# Minibinder variants against plant PSF2

An arginine projects from a helix at one edge of the binding site, beside a patch of leucines and an exposed strand. The target is the DNA replication complex GINS protein PSF2 from land plants (Embryophyta), and the binder was a helical miniprotein of 65 residues.

Target sequence: MAGQSDPHLTLFSAEEIEFVAEDEMVEIVPNMRMDSLNLICGDYGPFYPQIATEVPLWLAIALKKRGKCAIRPPEWMSVEKLTQTLEAERESQGSFQILPFHYVEMSKLLFDHARDDVPDMYLVRSLIEDIRDVRFHKVETSLESIDTRTSAVKGLLVL

Starting binder: LSRLERLKARPVWRLKKMYLLPNENPSKEFKERIKRIFEEAERKAGEFSTAKEAIEFVLDKLLAN

The predicted pose of the binder on its target:
Amino acid sequence: MAGQSDPHLTLFSAEEIEFVAEDEMVEIVPNMRMDSLNLICGDYGPFYPQIATEVPLWLAIALKKRGKCAIRPPEWMSVEKLTQTLEAERESQGSFQILPFHYVEMSKLLFDHARDDVPDMYLVRSLIEDIRDVRFHKVETSLESIDTRTSAVKGLLVL
Amino acid sequence: LSRLERLKARPVWRLKKMYLLPNENPSKEFKERIKRIFEEAERKAGEFSTAKEAIEFVLDKLLAN
Repeated sequence: MAGQSDPHLTLFSAEEIEFVAEDEMVEIVPNMRMDSLNLICGDYGPFYPQIATEVPLWLAIALKKRGKCAIRPPEWMSVEKLTQTLEAERESQGSFQILPFHYVEMSKLLFDHARDDVPDMYLVRSLIEDIRDVRFHKVETSLESIDTRTSAVKGLLVL
Repeated sequence: LSRLERLKARPVWRLKKMYLLPNENPSKEFKERIKRIFEEAERKAGEFSTAKEAIEFVLDKLLAN
């Protein structure tokens, strides 16, 4: 049986991968009182109006979509912090600045579901895209260097 | 295979169901509420086209109060 593909891998959609990435914690500000949720992944609440609390991003989005909270963007997404990260990323060759593992996916979810909670959203998106582009260029440059060395070795062997 | 059986087999449904299960010390009221919600979701599984729809249904019920 040559079926090495995992049926679970072939069933994973972009939505399913995105959902797994939603485990990152984020701060919300409820706009109403809500009862506690006693879940296997954690105890959340009770929720009180205007009292900030941390929940997983999936719960934050679920509450935001239902009009029950505002989401506070993480500190790393502030214009100030992203600007500092971008500058440091440009100055650092061969290393990456520290960001959450799923920072691109987190930001997309916040832009799609909570854009009114992200100050300067278009600038924030532009900064994140710039950081991703700088990181991609570093990876691309590293791969080209490896390919060049491989091609040079292969050329010597032919010669 | 019924849609219910296909839904139960999907990895996202299994993972999200685990995240939405009561922990070791739920209130009796919460345990009964979440049990009723999942039972209703299973009865309606034939109406769901995706695991996301089933998850959203459970969230709608869970977060309704």

All structures and outcomes here were predicted rather than measured, and real binding may differ. Each trial changed the baseline, meaning the best binder so far, and was compared with it.

## 1. E56Y

Binder E56, in helix 4, formed salt bridges with target K65 and R66, plus a backbone hydrogen bond to the latter. With tyrosine there, the design ranked worse. The model could not place it confidently, probably because a neutral ring cannot pair with two positive charges as glutamate did.

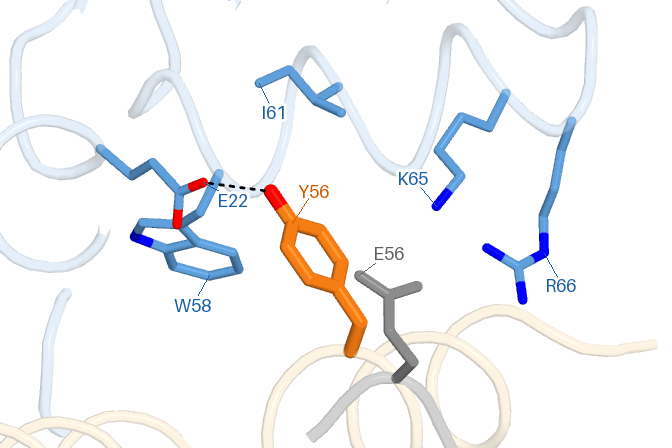
E56Y, with the old side chain in gray, the new one in orange and target residues, including K65 and R66, in blue. Dashes in these pictures mark polar contacts in a single prediction; the discussion ignores those that don't recur across predictions.

## 2. N23L and L59V

Binder N23 paired its backbone with target N38, rested against N38 and L39, and hydrogen-bonded to D43. Binder L59 only grazed target W58, A62 and R66. The double change came out behind in the prediction. No reliable complex emerged, and neither change could be singled out.

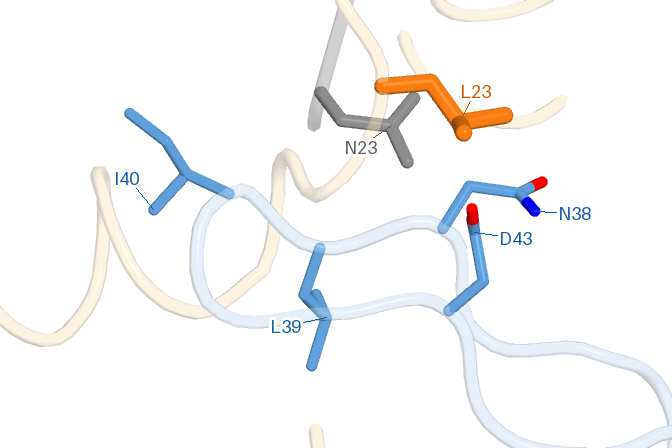
N23L, overlaid on the earlier pose, near target N38, L39 and D43.

## 3. L59N

Binder L59, with its marginal contacts to target W58, A62 and R66, became asparagine. The variant scored below the baseline, and its placement was uncertain. Such light contacts hardly explain that, although the leucine may have supported the binder's own helix packing.

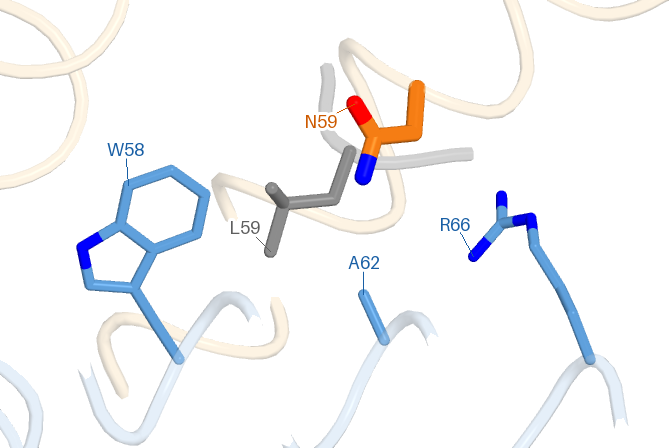
L59N beside target W58, A62 and R66.

## 4. L62E

Glutamate replaced binder L62, which lay against target L37. This made a poorer predicted binder, with no dependable docking. A charge was probably ill suited to covering the target's nonpolar leucine.

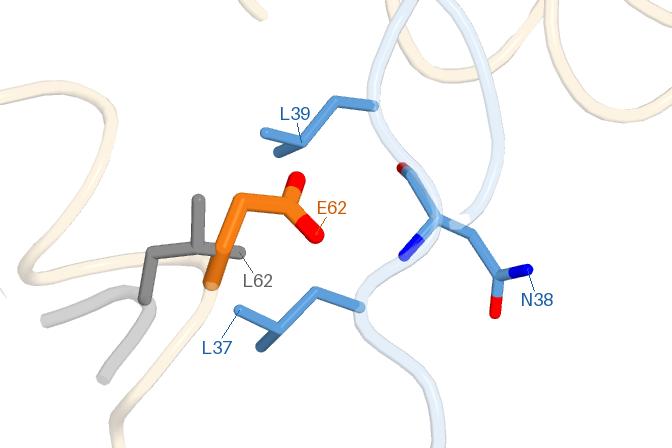
L62E with target L37, N38 and L39.

## 5. E56W

Tryptophan took the place of binder E56, the partner of target K65 and R66. The modelled interface deteriorated, leaving no trustworthy arrangement. As with tyrosine, aromatic surface apparently could not substitute for negative charge.

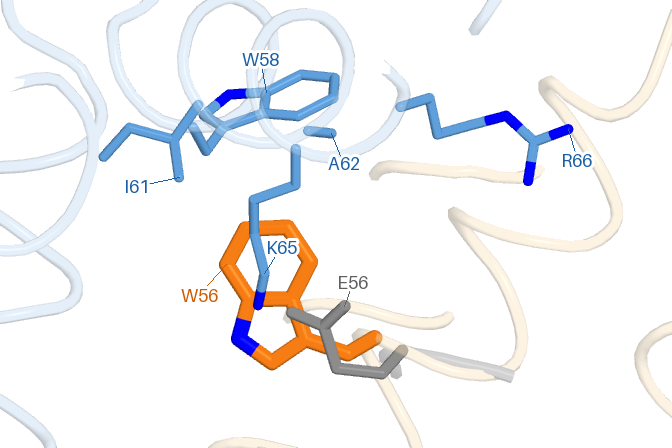
E56W near target W58, K65 and R66.

## 6. N23F and L62D

These changes replaced binder N23, which touched target N38, L39 and D43, and binder L62, which covered target L37. The design ranked worse and could not be positioned with confidence. An acid at position 62 echoed trial 4, but the phenylalanine may also have contributed.

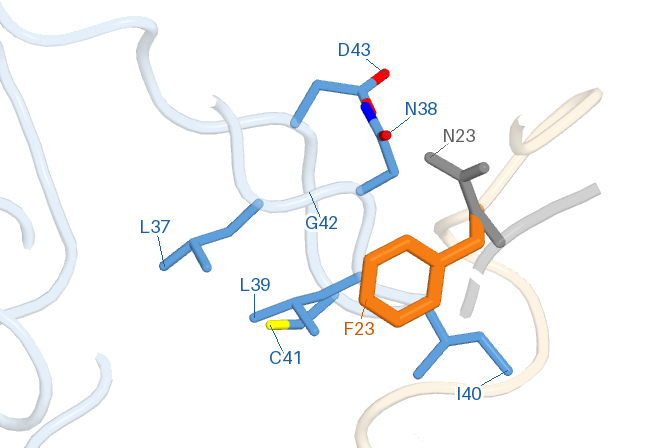
N23F, superimposed on the earlier pose, near target N38, L39 and D43.

## 7. Y19R

Binder Y19, in helix 2, leaned on target F19 and C41 and hydrogen-bonded to D23. With arginine, the design came out far ahead in the prediction and became the baseline.

The arginine formed salt bridges with target E22 and D23, lay against F19 and W58, and hydrogen-bonded to the backbone of F19. It probably suited this mixed surface because its long stem could cover aromatic rings while its charged tip reached both acids. Elsewhere, binder N23 gained a hydrogen bond to the target L39 backbone, while binder P26 met target N38 and binder S27 made a backbone hydrogen bond to it.

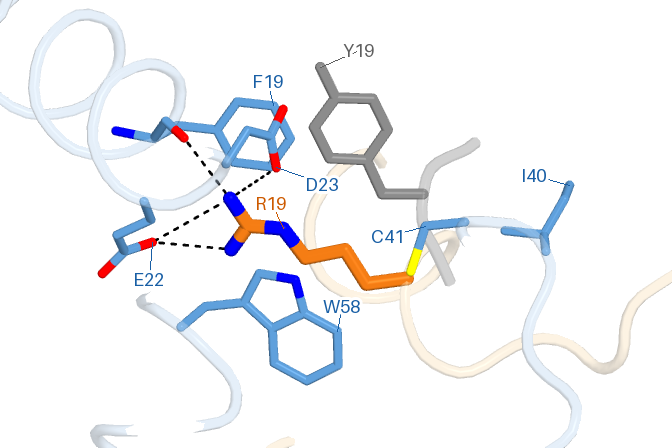
Y19R among target F19, E22, D23 and W58.

## 8. L1Q

Binder L1, which had no lasting contact with the target, became glutamine. The ranking was essentially unchanged, and the baseline stayed. Glutamine found no partner either, and binder V12 lost its contact with target E15 at no evident cost.

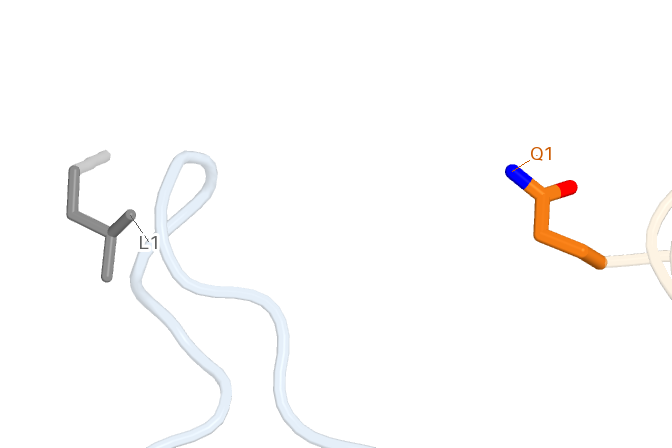
L1Q, with the old binder overlaid on the new pose and no target residue near enough to draw.

## 9. P22M and N23M

Methionines replaced binder P22, which brushed target N38, L39 and I40, and binder N23, which hydrogen-bonded to target N38, L39 and D43. The pair scored far below the baseline. No convincing complex formed; losing proline's rigidity, adding bulk, or both may have disturbed the loop along the target strand.

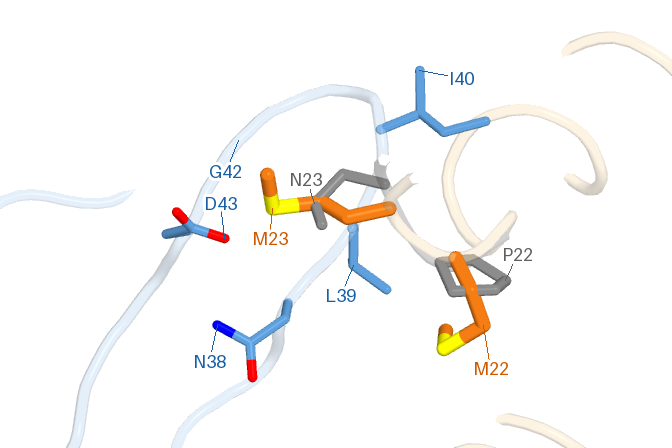
P22M and N23M beside target N38, L39 and I40.

## 10. V12A and R19A

Binder V12 touched target E15, E16 and F19, while binder R19 bridged to target E22 and D23 and covered F19 and W58. With both shortened to alanine, the modelled interface deteriorated sharply. A12 reached only target E15, A19 only target C41, and binder S27 lost its bond to target N38. Given trial 7, the missing arginine probably mattered, though its share was not isolated.

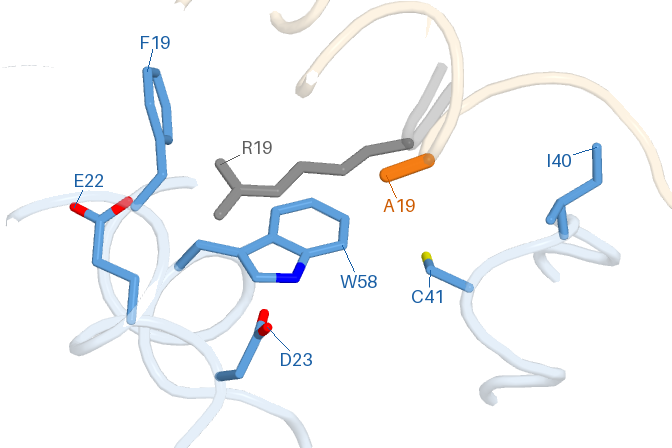
R19A with target F19, E22, D23 and C41.

## 11. N23Y and F30Y

Binder N23 hydrogen-bonded to target N38, L39 and D43, and binder F30, in helix 3, covered target L37, N38 and L39. Two tyrosines gave a much poorer predicted binder.

Y23 kept the backbone pairing and packing but lost the other hydrogen bonds. Y30 traded its packing for a hydrogen bond to the backbone of target N38, from which binder P26 and S27 withdrew. Binder L63 gained contact with target L37, apparently too little to offset a looser fit along the strand.

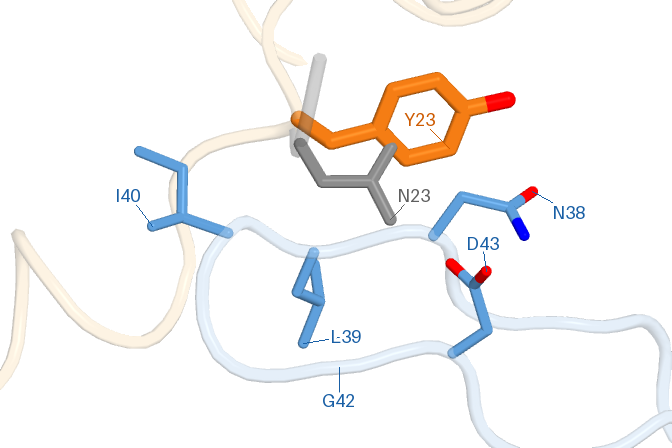
N23Y near target N38, L39 and D43.

## 12. N65Q

The binder's last residue, N65, skimmed target R33, M34, D35 and K68. Lengthened to glutamine, it scored about level with the baseline and was not kept. The same faint contacts remained, suggesting that this terminus contributed little.

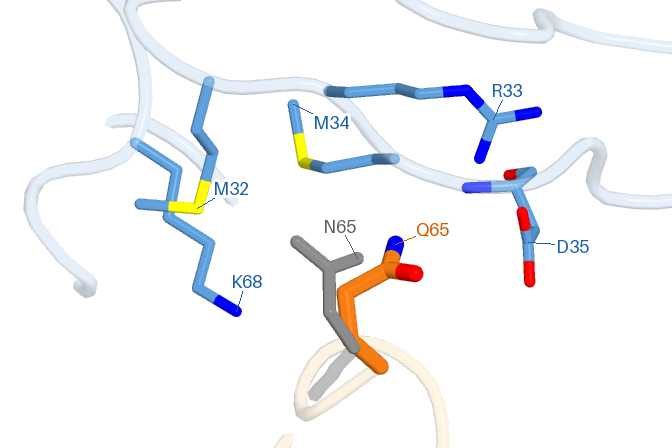
N65Q beside target R33, M34, D35 and K68.

## 13. D60V

Valine replaced binder D60, which formed a salt bridge from helix 4 to target R66. The design ranked far worse and had no reliable placement. The likely cause was the lost charge pair, perhaps compounded by valine's low preference for helices.

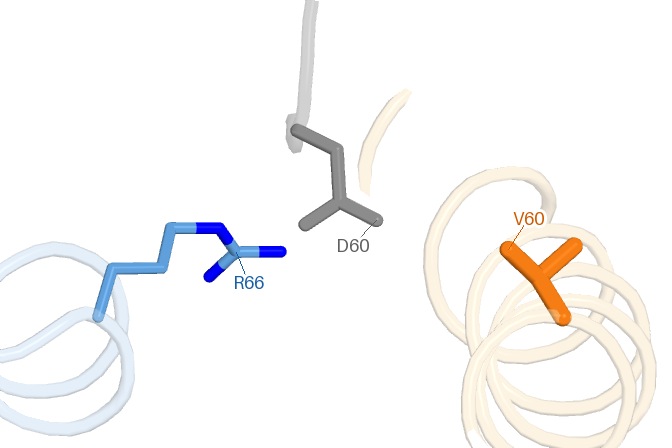
D60V, laid onto the earlier pose, with target R66.

## 14. K16R and N23A

Binder K16, in helix 2, rested on target F19, while binder N23 hydrogen-bonded to target N38, L39 and D43. The modelled interface improved, and both changes entered the baseline.

R16 retained the contact with target F19 and added salt bridges to E18 and E22. A23 kept the backbone pairing and packing along the strand, giving up the hydrogen bonds to target L39 and D43. Binder S27 gained another hydrogen bond to target N38, and binder L63 met target L37. The new charge pairs were a plausible cause, but neither change was tested alone.

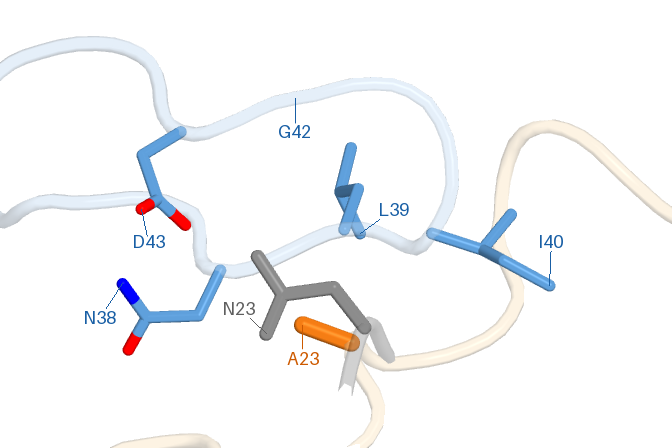
N23A alongside target N38, L39 and D43.

## 15. S49D and L59Y

Binder S49 sat in a loop without steady target contact, and binder L59 now touched target A62. This variant fell far behind in the prediction. D49 remained unengaged, while Y59 spread over target W58, A62 and R66, and binder K52 bridged to target E18. Binder L21 lost its packing against target I40, and binder P26 and S27 lost contacts with target N38, suggesting that the binder had shifted.

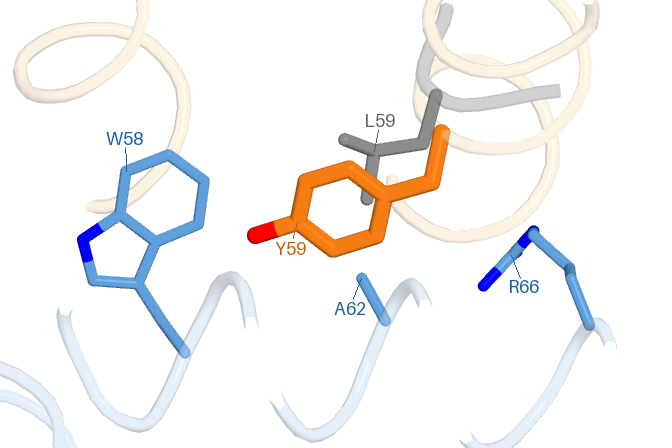
L59Y with target W58, A62 and R66.

## 16. A23S and L63K

Binder A23 lay along target N38 and L39. Binder L63 nestled among target L37, L59, A62, L63 and R66, with a backbone hydrogen bond to K68. The variant scored far below the baseline, and the model found no secure fit. Burying lysine in that largely nonpolar pocket seemed the likelier problem, although serine's effect was not separated.

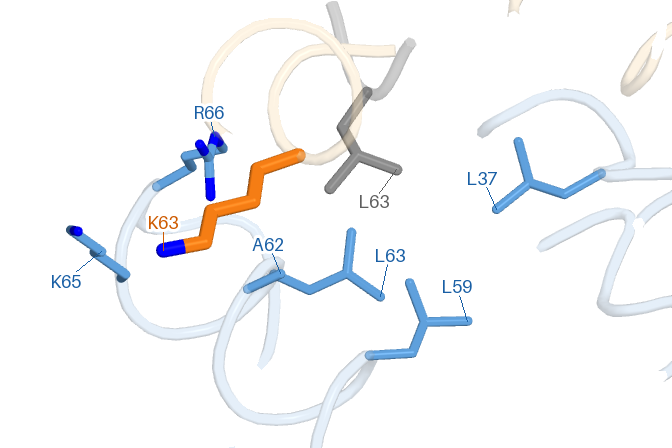
L63K, overlaid on the earlier pose, among target L37, L59, A62 and L63.

## 17. P26A and L59Y

Binder P26 rested on target N38, and binder L59 on target A62. Changed together, they ranked about even with the baseline, which was retained. A26 scarcely reached target N38, while Y59 covered target W58 and A62. Binder K52 replaced R16 as the partner of target E18, and binder S27 lost both bonds to target N38. Gains and losses may have balanced.

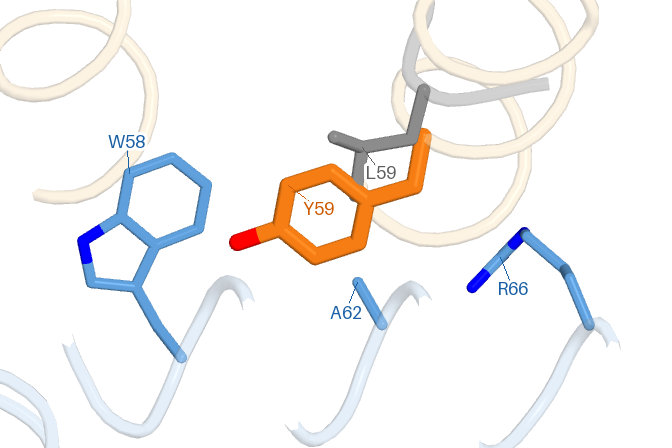
L59Y near target W58, A62 and R66.

## 18. L59Y

Binder L59, in contact with target A62, became tyrosine with no accompanying change. The result was a far poorer predicted binder. Y59 pressed on target W58, A62 and R66, while binder P26 and S27 let go of target N38.

Tyrosine alone could therefore account for trial 15, and P26A apparently offset it in trial 17. The ring touched target R66 only in the two variants that fell behind, so crowding there may have mattered. The contacts did not explain how alanine compensated.

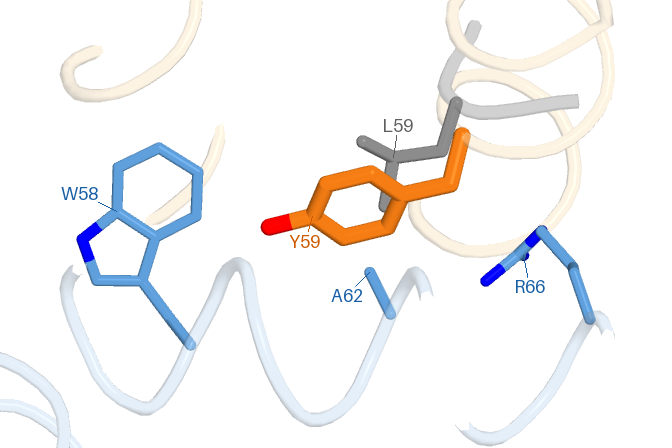
L59Y beside target W58, A62 and R66.

## The final design

The best design came from trial 14. It carried K16R, Y19R and N23A, ranked far better than the start, and had a confidently predicted interface.

Final binder: LSRLERLKARPVWRLRKMRLLPAENPSKEFKERIKRIFEEAERKAGEFSTAKEAIEFVLDKLLAN

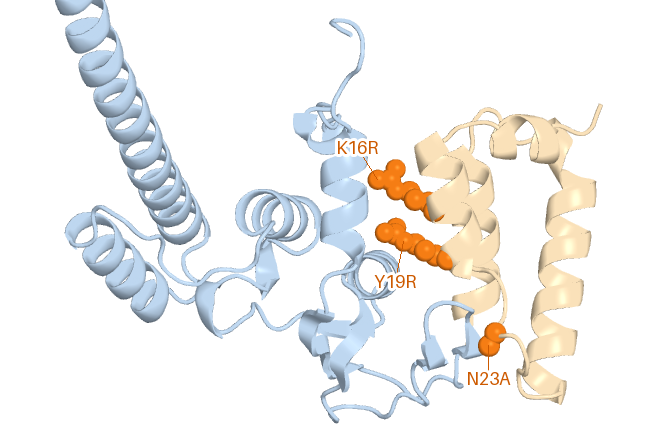
The whole final complex, with the target pale blue, the binder pale orange and side chains that differ from the start as orange spheres.

## What this target wants from a binder

The predictions favored complementary charges on two binder helices. Arginines at positions 16 and 19 covered target F19 and together reached E18, E22 and D23, with the clearest evidence for position 19. Binder E56 and D60 answered the basic patch of target K65 and R66, and every neutral replacement tried ranked worse.

The preferred nonpolar contacts came from binder F30, L62 and L63 around target L37. Binder L21 and A23 supplied backbone hydrogen bonds to target I40 and N38, and alanine's small side chain was enough at position 23. Both termini tolerated glutamine.

The predictions argued against an acid at binder position 62, asparagine at 59, and tyrosine at 59 while P26 remained. Bulky residues at 23, tyrosine at 30 and lysine at 63 also looked unfavorable, though each was seen only alongside another change.